Nanobody variants against a ubiquitin-like domain-containing protein

The target was a ubiquitin-like domain-containing protein from Percomorphaceae.

Target sequence, possibly a single domain: MGKIYQVVVHGLRGEKMMIDLCNTDEQFKSMTVLQLKEKIAERLPETAGEEALRLIFTDKMLDGNSELLTGFGIQHLSVIQMVMKVPGGLTA

Starting nanobody, numbered sequentially like the target: QWQLVESGGGLVQAGGSLRLSCTASGFSSSIWGTGWYRQTAGNEREWVAFIYSSGKLLYADSVKGRFTISRDNAKNTVYLQMNSLKPEDTAVYYCAAIIIGEDPIRRHWGQGTPVTVSS

All structures and binding effects described here were computed, not measured.

The first variant carried R107Y in the binder's CDR3. R107 hydrogen-bonded to the target's L44, T47 and E51 and formed a salt bridge with E50. The replacement was predicted to be strongly deleterious. The complex could not be modelled reliably, probably because a neutral ring could not reproduce arginine's polar bonds to this target loop.

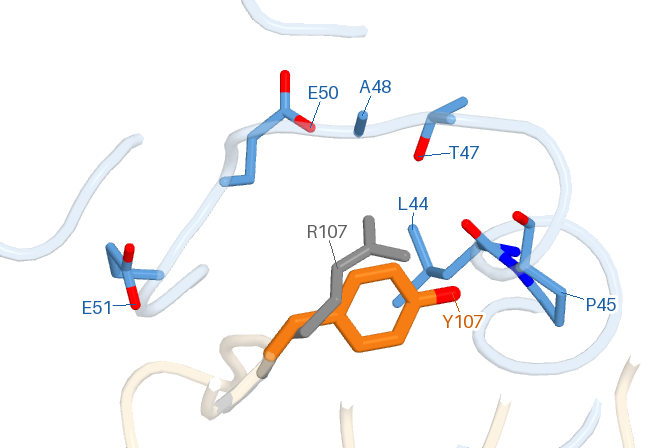
R107Y overlaid on the earlier pose, with the old side chain in gray, the new one in orange and target residues including L44, T47, E50 and E51 in blue. Dashes in these pictures mark polar contacts in a single prediction; only those that persist from model to model count as bonds in the text.

W32K, in CDR1, replaced a tryptophan that rested against E38, A41 and E42 on the target's helix. The predicted effect was strongly deleterious, and no dependable binding mode emerged. A positive charge near the glutamates apparently could not, by itself, make up for the ring's packing.

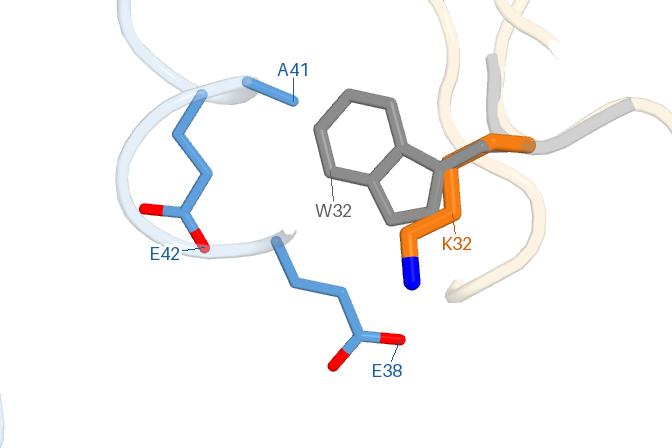
W32K overlaid on the earlier pose, beside target E38, A41 and E42.

I100H changed a CDR3 isoleucine that lay against the target's K37 and E38. It was predicted to be highly deleterious, leaving the binder's placement uncertain. The carbon stems of those charged target residues may suit an aliphatic partner better than a polar ring.

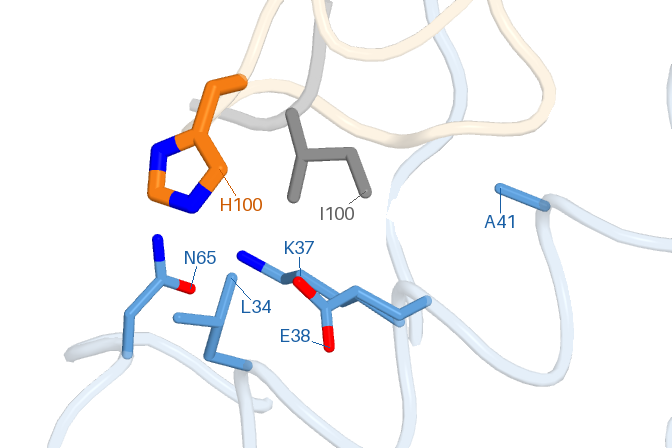
I100H overlaid on the earlier pose, near target L34, K37 and E38.

R107W put tryptophan in place of the arginine that bonded to target L44, T47, E50 and E51. This variant was predicted to be strongly deleterious and gave no trustworthy complex. Tryptophan can donate a hydrogen bond, but its rigid, uncharged ring was probably a poor match for the loop's oxygen atoms.

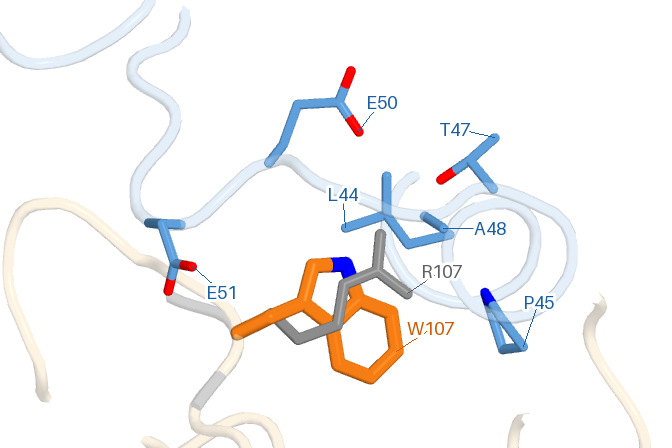
R107W overlaid on the earlier pose, with target L44, T47, E50 and E51.

R107H exchanged the same loop-binding arginine for a smaller polar ring. A strongly deleterious effect was predicted, again without a reliable structure. Together, the three replacements suggested that this site depended on arginine's reach, charge or hydrogen-bond donors, although they did not separate those properties.

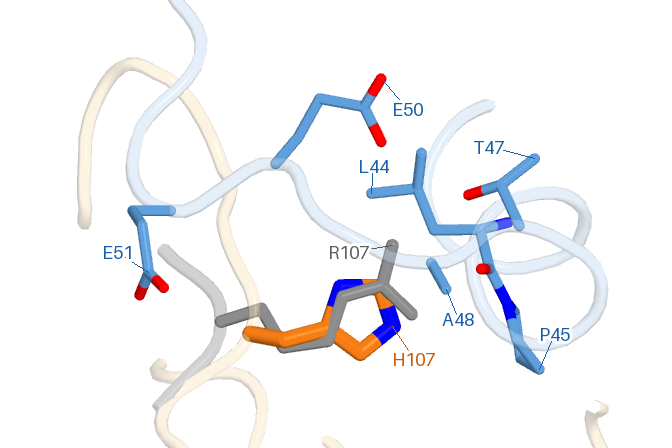
R107H overlaid on the earlier pose, with target L44, T47, E50 and E51.

I105V shortened a CDR3 residue that touched the target's K37 and shared a main-chain hydrogen bond with its strand residue L53. The replacement was predicted to be deleterious, and its contacts could not be assigned with confidence. Valine has the same backbone groups, so reduced side-chain packing was the likelier cause. The starting nanobody remained the best design so far.

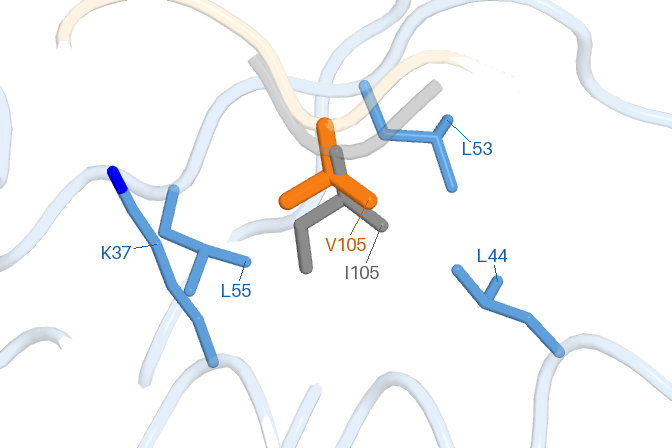
I105V among target K37, L44, L53 and L55.

The next variant combined W32S in CDR1 with L58R in CDR2. W32 covered target E38, A41 and E42, whereas L58 had no consistent contact with the target. The pair was predicted to be beneficial and became the best design so far. S32 only grazed E38 and A41, while R58 formed a salt bridge with target E46 and a hydrogen bond to the E42 backbone. Elsewhere, binder K56 gained a salt bridge with target E42, and binder I98 and I100 settled against target A41 and L34, respectively. Better charge pairing may have helped, and a small residue at 32 may have let the binder reseat in a way lysine did not. Neither replacement was tried alone, so neither could be given the credit.

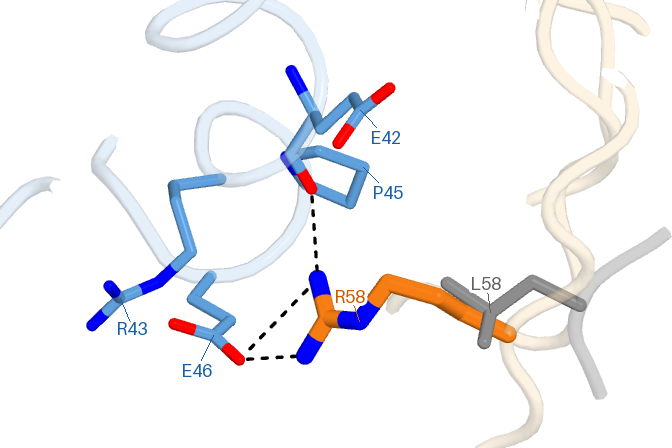
L58R beside target E42, R43, P45 and E46.

On this background, Y52V replaced a CDR2 tyrosine that leaned on target E42 and hydrogen-bonded to its backbone. The change was predicted to be deleterious. V52 still touched E42 but made no hydrogen bond. Binder P104 gained contact with target R54, but binder I98 left target A41, and the backbones of binder G101 and E102 lost their bonds to target K37. With neither a broad ring nor a polar group, valine probably supported the helix less well.

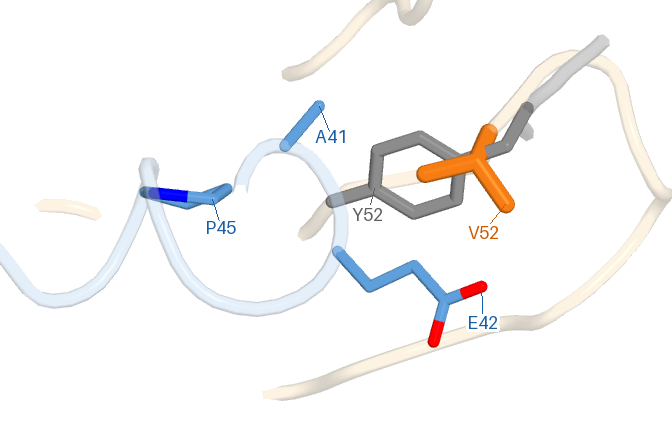
Y52V next to target A41, E42 and P45.

P104G removed a CDR3 proline that sat against target A52, L53 and K85. Predicted to be beneficial, it was carried forward. G104 only brushed target K37 and L53, and binder D103 traded its salt bridge with target R54 for a hydrogen bond from its own backbone. Binder I105 and W109 lost contact with target L55 and E51, respectively. These contacts did not readily explain the gain, though release from proline's backbone restriction may have let CDR3 sit more comfortably.

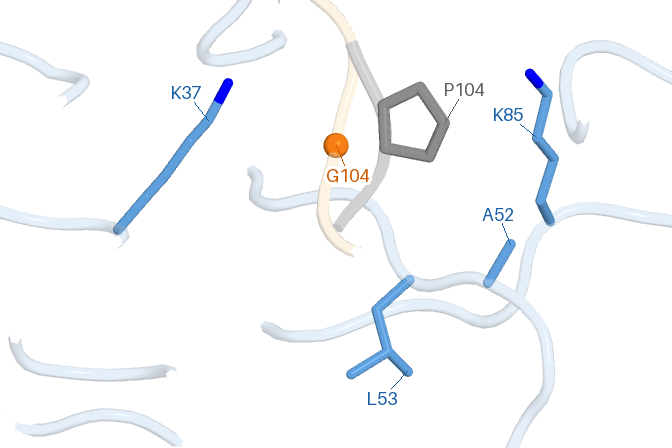
P104G with target K37, A52, L53 and K85.

G101L added a side chain to a CDR3 glycine whose backbone hydrogen-bonded to target K37 and N65. The predicted effect was beneficial, and the variant became the best design so far. L101 kept the same bonds and added no contact, so the reason was unclear. Leucine may have narrowed the loop's range of shapes toward the bound one.

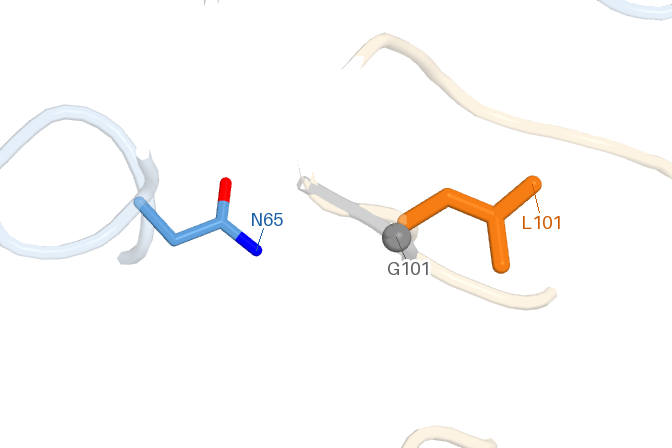
G101L beside target N65.

G104A added a methyl group to the binder glycine that now lightly touched target K37, L53 and R54. It was predicted to be neutral, and glycine stayed. A104 made only glancing contact with target K37, A52, L53 and K85. Binder Y37 and D103 picked up target A48 and D63, respectively, while binder I98 lost target P45. The tolerance of alanine suggested that removing proline had mattered more than having glycine itself.

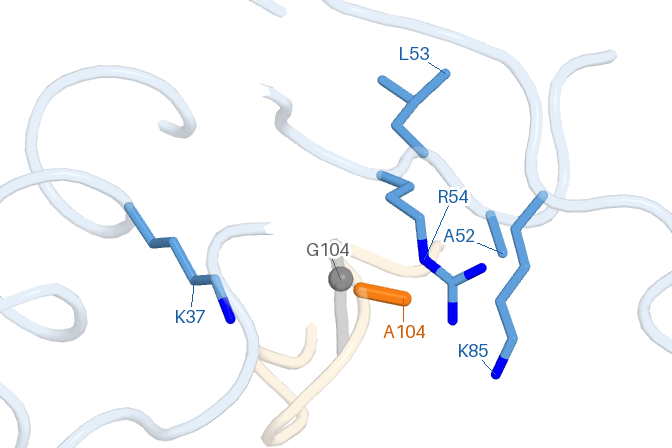
G104A among target K37, A52, L53, R54 and K85.

F50V replaced a CDR2 phenylalanine lying against target P45. This variant was predicted to be deleterious. V50 had no persistent target contact, binder R58 lost its bond to the target's E42 backbone, and binder I98 lost target A41. Aromatic rings pack well against proline, and valine was probably too short to hold this end of the helix.

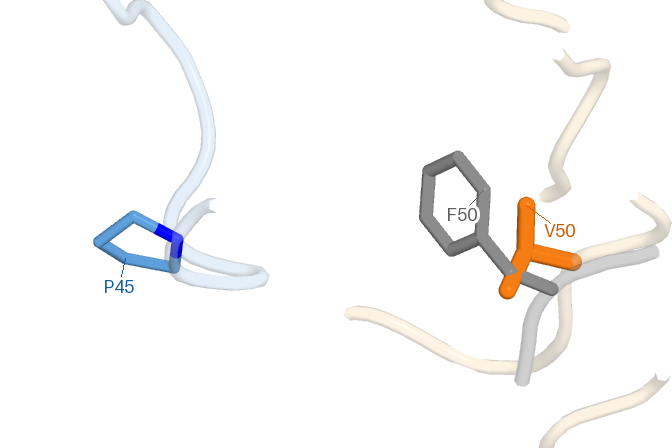
F50V and target P45.

E102S changed a CDR3 glutamate whose main chain bonded to target K37 and G64, and whose side chain touched N65 and bonded to its backbone. The predicted effect was neutral, so E102 was retained. Serine gave up the N65 contacts but preserved the main-chain bonds, which suggested that the backbone did most of the work here.

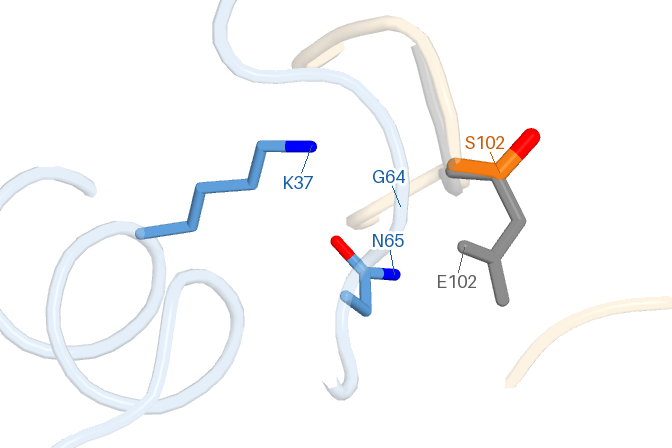
E102S with target K37, G64 and N65.

K56R altered the CDR2 lysine that formed a salt bridge with target E42. The exchange was predicted to be neutral and was not kept. R56 made the same bridge, so either positive side chain appeared sufficient.

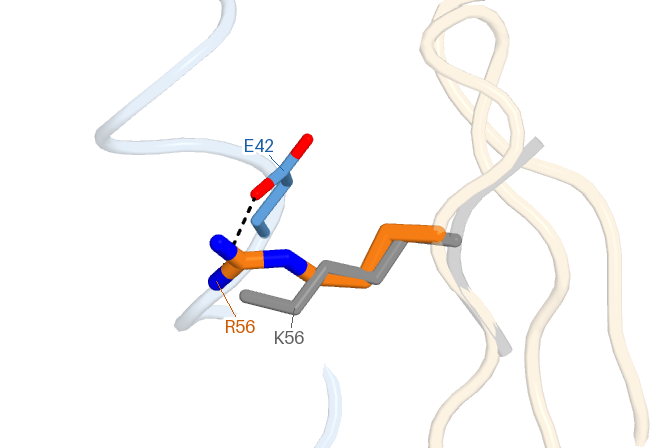
K56R beside target E42.

Y52N placed a small amide where the binder's tyrosine contacted target E42 and bonded to its backbone. It was predicted to be neutral, leaving the best design so far unchanged. N52 lost the packing but hydrogen-bonded to the E42 side chain. That bond may have compensated for the missing ring, an option valine lacked.

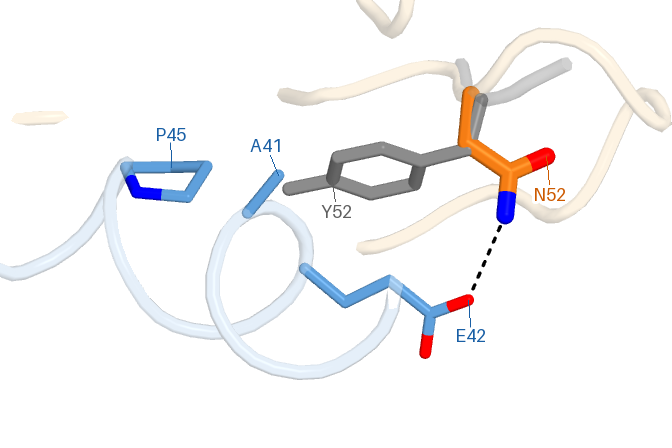
Y52N near target A41, E42 and P45.

I98W enlarged a CDR3 residue nestled against target A41, L44 and P45. A neutral effect was predicted, and isoleucine stayed. W98 touched only L44. Binder R107 lost its bond to the target's L44 backbone but gained one to the G49 backbone and a salt bridge with E51. The gains and losses may have roughly cancelled.

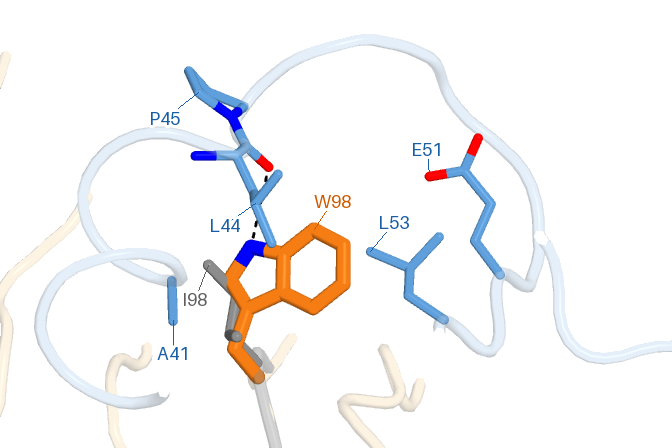
I98W among target A41, L44, P45, E51 and L53.

Y52F removed the hydroxyl from the binder tyrosine that lay on target E42 and bonded to its backbone. The replacement was predicted to be beneficial and was kept. F52 made no hydrogen bond, but its ring met both E42 and P45 of the target. Alongside the valine and asparagine variants, this suggested that a hydrogen bond could serve here but that well-seated aromatic packing served better.

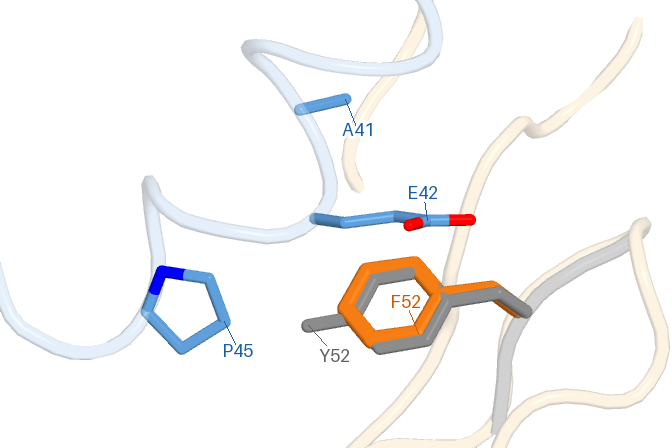
Y52F near target A41, E42 and P45.

The best design overall carried W32S, Y52F, L58R, G101L and P104G. Together these replacements were predicted to be strongly beneficial relative to the start, and the interface was modelled with confidence.

Final sequence: QWQLVESGGGLVQAGGSLRLSCTASGFSSSISGTGWYRQTAGNEREWVAFIFSSGKLRYADSVKGRFTISRDNAKNTVYLQMNSLKPEDTAVYYCAAIIILEDGIRRHWGQGTPVTVSS

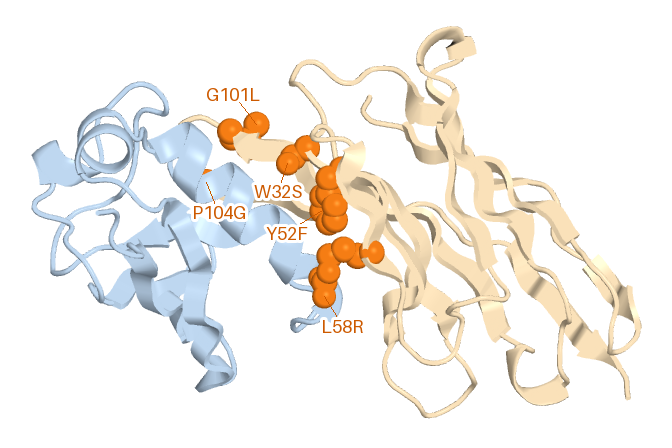
The whole final complex, with the target in pale blue, the binder in pale orange and side chains that differ from the start as orange spheres.

Against this target, the predictions favored a binder that surrounded the target's P45 with aromatic rings, supplied by Y37, W47, F50 and F52. They also favored positive side chains beside that cluster: lysine or arginine at binder position 56 for target E42, and arginine at 58, tested only together with serine at 32, for target E46. The binder's aliphatic I98, I100 and I105 covered the target helix between L34 and P45, while R107 secured the loop that follows it. Binder positions 101 to 103 worked largely through main-chain bonds to target K37, R54, G64 and N65, with leucine preferred to glycine at 101 and glycine or alanine suiting the adjacent 104. The predictions disfavored aromatic replacements at binder position 107, histidine at 100, lysine alone at 32, proline at 104, and shortening to valine at 50, 52 or 105.